Side-chain replacements in a minibinder against a BFN domain-containing protein

The target is a BFN domain-containing protein from Thermodesulfobacteriota, possibly a single domain of it: MVKVEIFGLALDEHSKSPILVLKDESGRALPIWIGAMEAMAISTAINEVPFPRPMTHDLLVNTISSLGGSVTRVEVTDIENGTFFAELVVAMPDETRRIDSRPSDAIAVAVRAECPIFVGEAVLEEAGAFMHQESVEVIKTENSEKWMEELEKLSEDDTKYKM

The starting design is a 71-residue minibinder: GPSTRRIITALIIMLQVLDELGITDEKGESAKEIKDEIKDLIEAIKSGDVDEEEARTRFIEVFQEVFRVLQ

Predicted complex (target, then binder):
């Protein structure tokens, strides 16, 4: 397992699908295509957007805590046929439990629980790419040119007029 | 900066969410008005017409409005 940080969210220009980008210390980036609603859930937590009622992922974390558990980490454990798998790792008083999750939900939980995120080495080897400090460079994935363009557009929007 | 980049990224994702709702005719009309507001906010942030604290305040308001439309 390799520790990663959330590099950011981007938009795939062709499919209009958001891309969650995770990055390890060595500069390997893992792109995960997610839905727009899932991207909003992650963005809500990253940007600390308040709501008068807990959102679903806030409720999930609060429920685990109320039952005496703690989300200690999340893991992106596997990739099969382009589908990523993840787990929540929950410490209970007497045991550790692993709960199957979509990667988008696991990341949304991790930000809210303020717990570390890990990716399996095999997942990074299969779907990861190296990227430079200020750019995303995907070296050998089938969709590398596509999501590179989306991430560069997002970076440019931060520095110039909107497209 | 990085905070500004995150706000603009989130605003662009909100535009994408509202575009997906454009399949619904009545909600699509409401989504257009909110999309215009989002675009105006992006421009105000990029031009420096709003400072970071005001940008965050208006971003939160817009985000909450998008969430209400989605319900």
């Amino acid at each position: 397992m390799v520790k990663v940080e959330i590099f950011g969210l981007a938009l795939d220009e062709h499919s209009k699908s958001p891309i969650l980008v995770l990055k390890d210390e060595s500069g390997r980036a893992l792109p995960i295509w997610i839905g727009a609603m899932e991207a909003m859930a992650i963005s809500t937590a990253i940007n600390e957007v308040p709501f008068p009622r807990p959102m679903t992922h806030d409720l999930l974390v609060n429920t685990i805590s109320s039952l005496g558990g703690s989300v200690t980490r999340v893991e992106v454990t596997d990739i099969e046929n382009g589908t990523f798998f993840a787990e929540l790792v929950v410490a209970m008083p007497d045991e550790t439990r692993r709960i199957d999750s979509r990667p988008s939900d696991a990341i949304a939980v991790a930000v809210r629980a303020e717990c570390p995120i890990f990716v399996g080495e095999a997942v990074l080897e299969e779907a990861g790419a190296f990227m430079h400090q200020e750019s995303v460079e995907v070296i050998k994935t089938e969709n590398s040119e596509k999501w590179m363009e989306e991430l560069e557009k997002l970076s440019e929007d931060d520095t110039k007029y909107k497209m | 900066g990085p905070s500004t980049r995150r706000i603009i990224t989130a605003l662009i994702i909100m535009l994408q969410v509202l575009d997906e709702l454009g399949i619904t005719d009545e909600k699509g009309e409401s989504a257009k008005e909110i999309k215009d507001e989002i675009k105006d906010l992006i421009e105000a942030i990029k031009s420096g017409d709003v400072d970071e604290e005001e940008a965050r305040t208006r971003f939160i308001e817009v985000f909450q409005e998008v969430f209400r439309v989605l319900q």

The site on the target combines a helical face, running from Ala36 through Met40 to Asn47, with strand residues such as Leu9 and Pro18 and a loop bearing Val49, Pro50, Phe51 and Met55. The binder's first helix lies across the strands and the helical face, while its third covers that face and the loop. Every structure and every effect on binding described here is computed, not measured.

The first trial changes binder phenylalanine 59 to methionine, and the result is predicted to bind much more tightly. In the third helix, Phe59 rests against target Asn47 and Val49, whereas methionine keeps only Asn47. The binder shifts, bringing its Ile60 onto target Val49 and its Gln16 onto Ala36, although Gln16 loses a hydrogen bond to the backbone of target Lys16 and binder Leu70 leaves Met37. A flexible side chain may let the helix settle where a rigid ring does not. Met59 is carried forward.

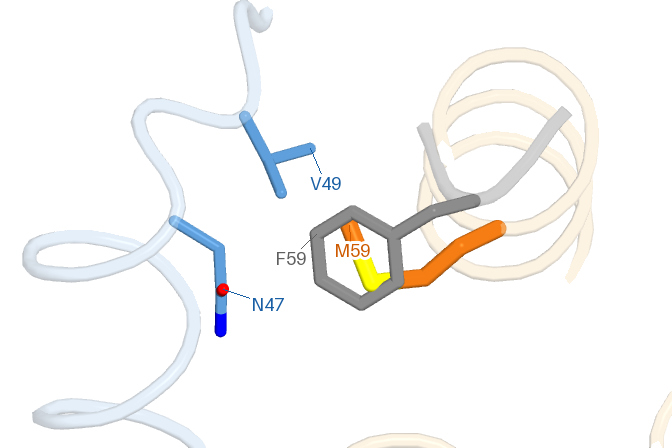
Phenylalanine 59 to methionine beside target Asn47 and Val49, with the old side chain gray, the new one orange and target residues blue. The close-ups each come from a single predicted structure, whose polar contacts are dashed; some don't hold up in repeat predictions, and the text doesn't count them.

One helical turn along, phenylalanine 63 to methionine is favored by the calculation over the best design so far. Both side chains touch target Thr44 and Val49, so methionine may simply fit the same space more comfortably. Elsewhere, binder Ile13 reaches target Pro18, Gln16 trades its Ala36 contact for the earlier hydrogen bond, and Arg56 hydrogen-bonds to Asn47, while Ile60 loses Pro50. Later trials build on both methionines.

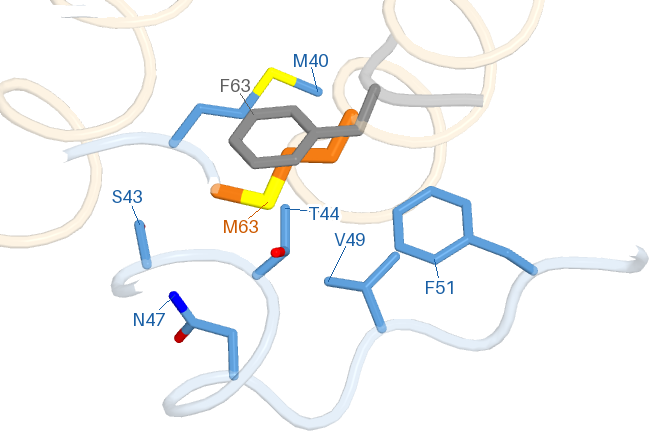
Phenylalanine 63 to methionine among target Met40, Thr44, Val49 and Phe51.

In the first helix, arginine 5 to tryptophan leaves predicted binding about where it was. Arg5 only grazes target Glu156, and the tryptophan lies against Met148 in a shifted pose. A new hydrophobic contact is evidently no guarantee of a gain, and Arg5 stays.

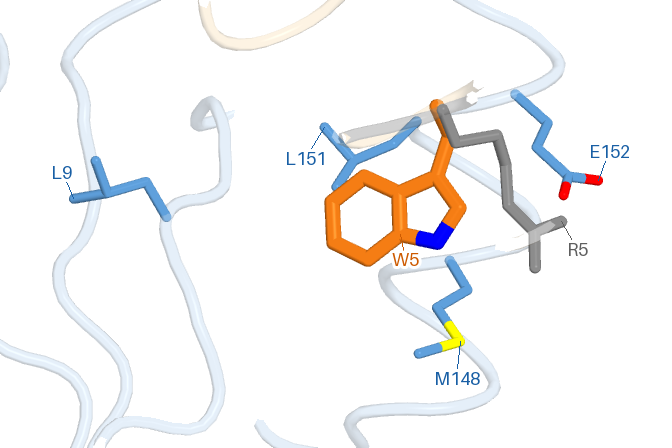
Arginine 5 to tryptophan near target Met148, Leu151 and Glu152, with the old binder laid onto the new pose.

Phenylalanine 67 to tyrosine is neither favored nor disfavored by the calculation. This third-helix ring meets the target loop at Phe51, Arg53 and Met55, and tyrosine exchanges Arg53 for Pro52. The shared aromatic ring probably does the work, with the hydroxyl adding little. The design keeps Phe67.

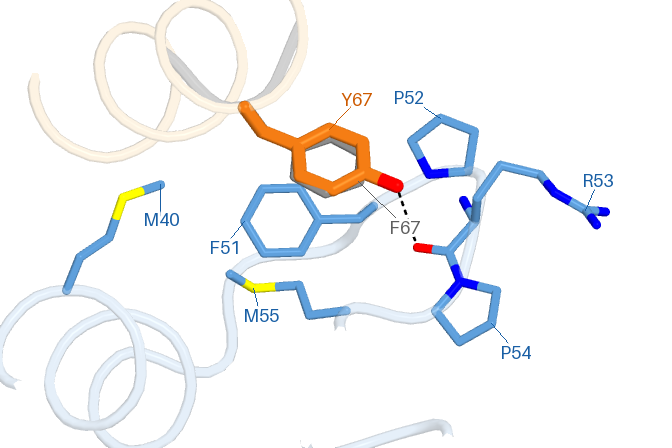
Phenylalanine 67 to tyrosine beside target Phe51, Pro52, Arg53 and Met55.

With arginine 6 changed to lysine, the binder is predicted to bind more weakly. From the first helix, Arg6 hydrogen-bonds to the backbone of target Phe7, which lysine merely brushes. Both are positively charged, so the reach and hydrogen bonding of arginine seem to matter more than its charge. The replacement is dropped.

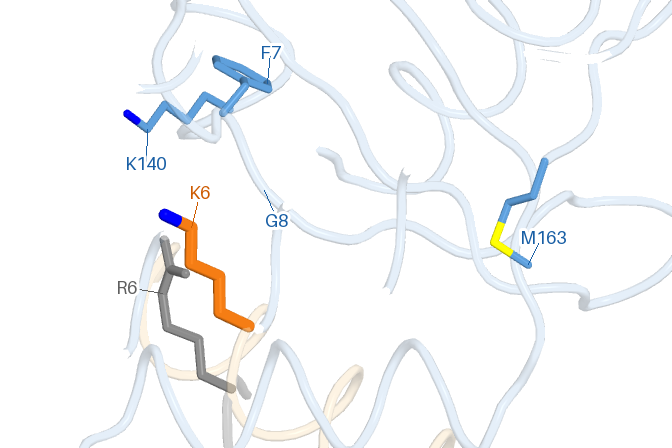
Arginine 6 to lysine near target Phe7 and Gly8.

At the same position, arginine 6 to tryptophan is strongly disfavored by the calculation. The hydrogen bond to target Phe7 again disappears, and the ring sits against Gly8 and Ile46 as the binder moves. Bulky nonpolar contact appears to be a poor substitute for a backbone hydrogen bond here, and Arg6 remains.

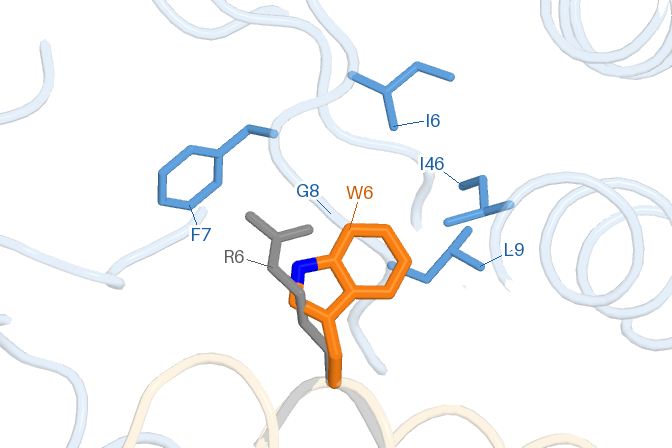
Arginine 6 to tryptophan near target Phe7, Gly8 and Ile46, with the old binder laid onto the new pose.

Isoleucine 8 to tryptophan gives a design predicted to bind more weakly. Neither side chain at this first-helix position makes lasting contact with the target, yet the pose changes. Binder Thr9 gains target Leu9, and binder Ile13 and Phe67 gain Met40, but the Ile13 contact with Pro18, the Leu70 contact with Met40 and the Arg56 hydrogen bond are lost. The large ring may act indirectly, by disturbing the binder's own packing. Ile8 is retained.

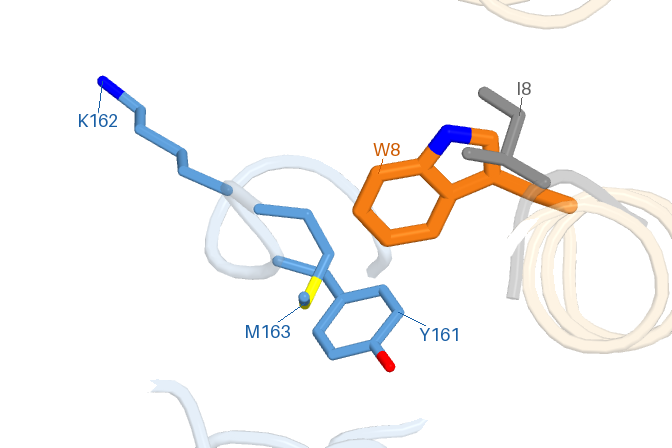
Isoleucine 8 to tryptophan, with target Tyr161, Lys162 and Met163.

Near the end of the third helix, leucine 70 to proline is predicted to bind far more weakly. Leucine lies against target Met37 and Met40, while proline only skims Arg53. In the shifted pose, binder Val66 also leaves Met40, and Ile13, Met63 and Phe67 meet it instead. Proline lacks leucine's reach and cannot donate a helical backbone hydrogen bond, so both lost packing and a distorted helix end could contribute. Leu70 stays.

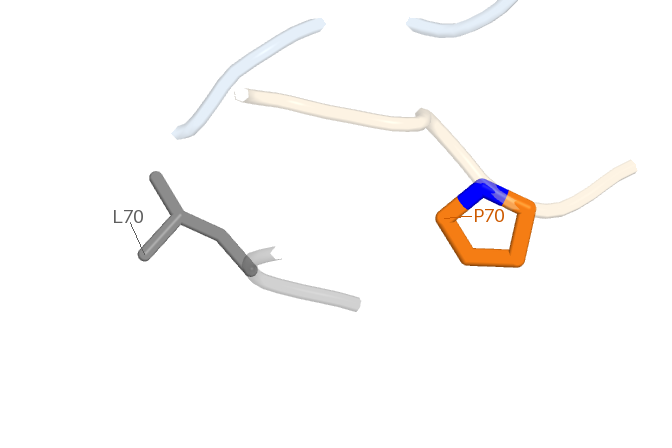
Leucine 70 to proline, with the old binder laid onto the new pose and no target residue close enough to be drawn.

The next trial, arginine 6 to glutamine, makes no appreciable difference to predicted binding. Glutamine gives up target Phe7 but contacts Tyr161 and Lys162, hydrogen-bonding to the backbone of the latter. Taken with lysine and tryptophan, this suggests that position 6 benefits from a hydrogen bond to the target backbone, with some freedom as to the partner. Arg6 is kept.

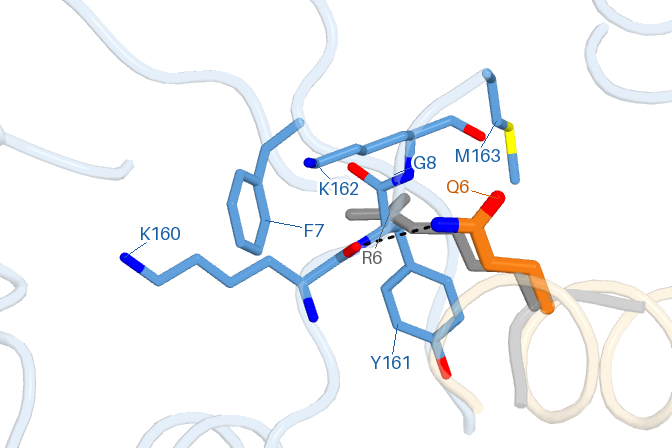
Arginine 6 to glutamine near target Phe7, Tyr161 and Lys162.

Isoleucine 13 to glycine is heavily disfavored by the calculation. Ile13 projects from the first helix into a hydrophobic patch made of target Leu9, Pro18, Ala36 and Ala39. With glycine, no reliable bound arrangement emerges, so there are no new contacts to read. Removing the side chain probably strips away a central anchor, and glycine may also loosen the helix. Ile13 is retained.

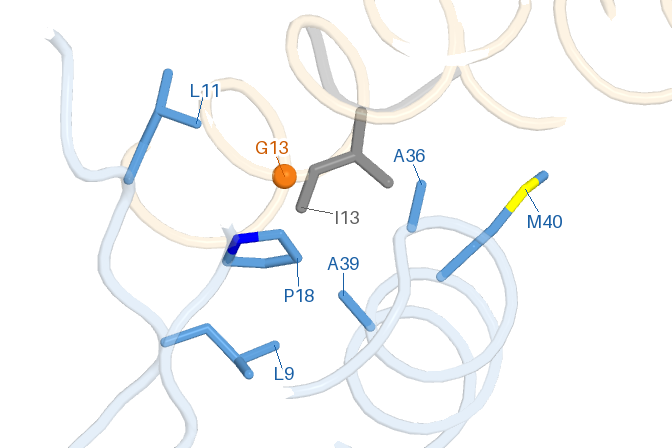
Isoleucine 13 to glycine among target Leu9, Pro18, Ala36 and Ala39.

Much weaker binding is predicted for glutamine 64 to valine. From the third helix, Gln64 lies along target Val49 and Phe51 and hydrogen-bonds to the backbone of Pro50. Valine is shorter, has no polar group and hardly reaches these residues. Hydrophobic as the loop's side chains are, it seems to need a partner here that can also satisfy its backbone. The design keeps Gln64.

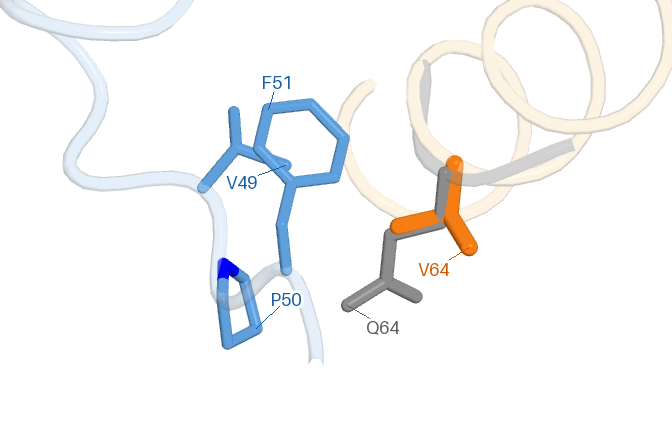
Glutamine 64 to valine beside target Val49, Pro50 and Phe51.

Changing isoleucine 60 to phenylalanine yields a design predicted to bind much more weakly. The ring keeps the contact with target Val49 and adds Pro50, and binder Ile13 gains Met40. However, binder Arg56 loses its hydrogen bond to Asn47, and Leu70 loses Met40. The extra bulk may unseat the third helix, though these contacts do not fully explain so large an effect. Ile60 remains.

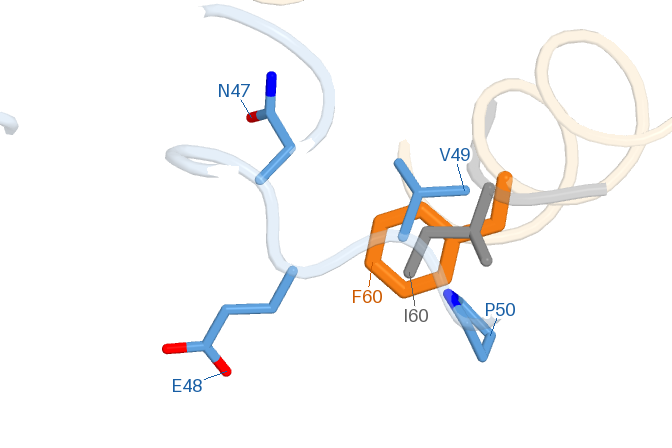
Isoleucine 60 to phenylalanine near target Asn47, Val49 and Pro50.

In the second helix, lysine 46 to asparagine has essentially no effect on predicted binding. Neither residue holds a contact with the target, which probably explains why the lost charge goes unnoticed. The replacement is not carried forward.

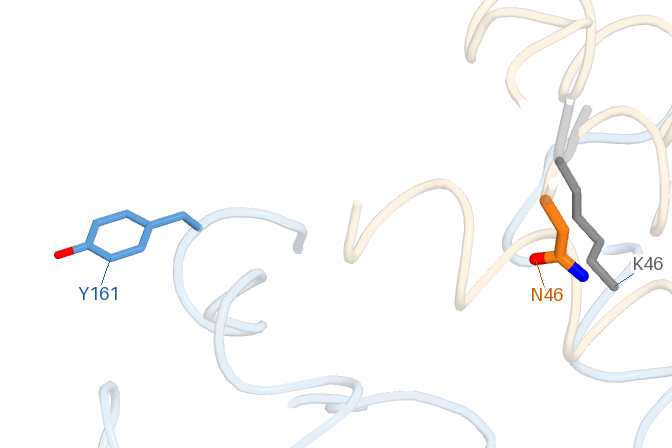
Lysine 46 to asparagine, with target Tyr161.

Arginine 5 to aspartate comes out about level with the best design so far in the calculation. A glancing contact with target Glu156 gives way to an equally faint one with Thr141. Since both an aromatic ring and a reversed charge are tolerated, this position appears to contribute little. Arg5 stays.

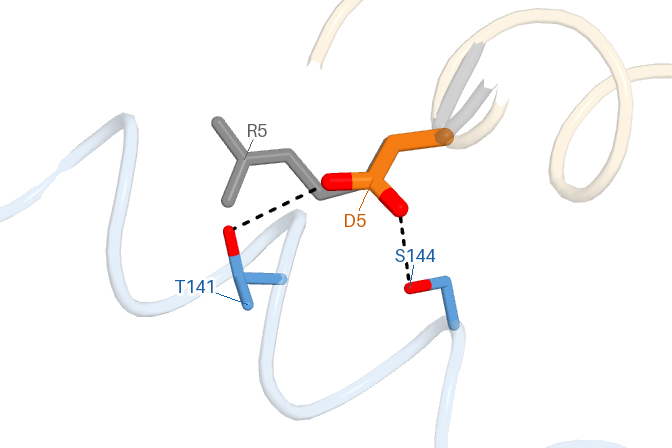
Arginine 5 to aspartate near target Thr141 and Ser144, with the old binder laid onto the new pose.

The trial of alanine 10 to aspartate gives a binder predicted to bind more tightly. In the first helix, Ala10 scarcely reaches target Ser43, whereas aspartate hydrogen-bonds to both Ser43 and Asn47. These polar residues lie one turn apart on the target helix, and a short carboxylate seems well placed to accept hydrogen bonds from them. Asp10 joins the best design so far.

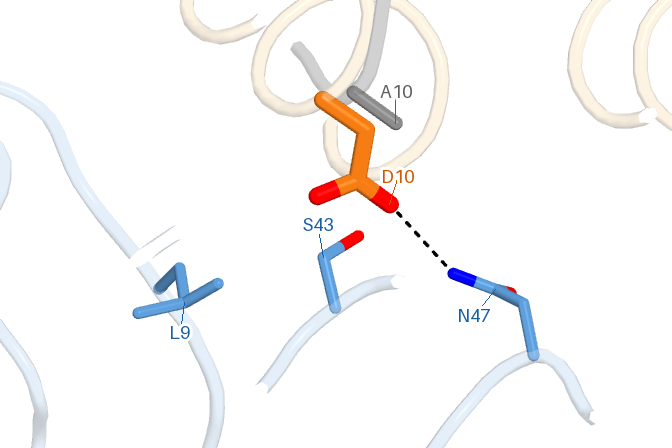
Alanine 10 to aspartate beside target Ser43 and Asn47.

Glycine 1 to serine leaves the calculated outcome much the same. At the binder's tip, glycine has no stable contact and serine just brushes target Tyr161. Binder Arg56 loses its hydrogen bond to Asn47 without evident cost, which cautions against blaming that bond alone for the earlier setbacks. Gly1 is kept.

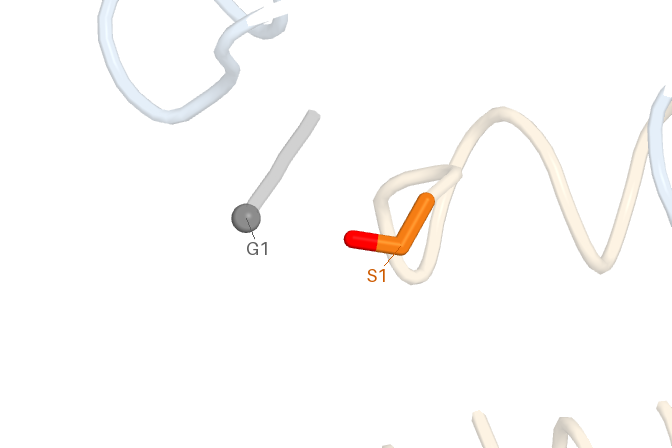
Glycine 1 to serine, with the old binder laid onto the new pose and no target residue close enough to be drawn.

The best design overall carries Asp10, Met59 and Met63, has a confidently modelled interface, and is predicted to bind far more tightly than the starting design: GPSTRRIITDLIIMLQVLDELGITDEKGESAKEIKDEIKDLIEAIKSGDVDEEEARTRMIEVMQEVFRVLQ

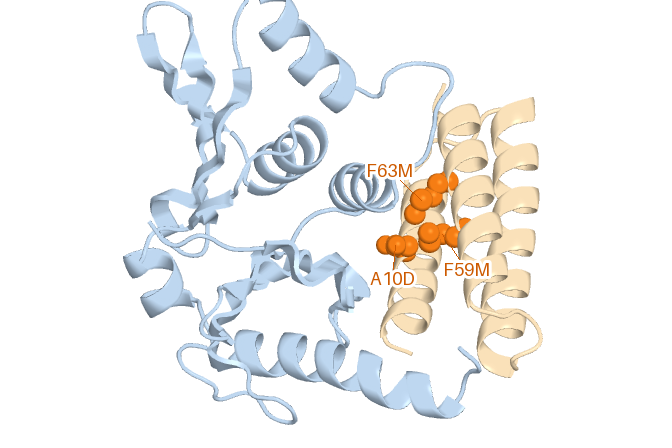
The final complex, with the target pale blue, the binder pale orange and the side chains that differ from the start as orange spheres.

For this target, the predictions favor a hydrophobic center with well-placed polar partners. Binder Ile13 fills the patch around target Leu9 and Ala39, while binder Val17, Val66 and Leu70 gather around target Met40. Along target Thr44, Asn47 and Val49, methionine is preferred to phenylalanine at binder positions 59 and 63, as is isoleucine at 60. Either phenylalanine or tyrosine at 67 suits the loop around target Phe51. The favored polar residues are aspartate at 10 for target Ser43 and Asn47, glutamine at 64 for the Pro50 backbone, and arginine or glutamine at 6 for a further backbone hydrogen bond.

Binder positions 1, 5 and 46 appear tolerant. The predictions argue against tryptophan at 6 or 8, glycine at 13, proline at 70, and side chains at 6 or 64 that give up hydrogen bonding to the target backbone.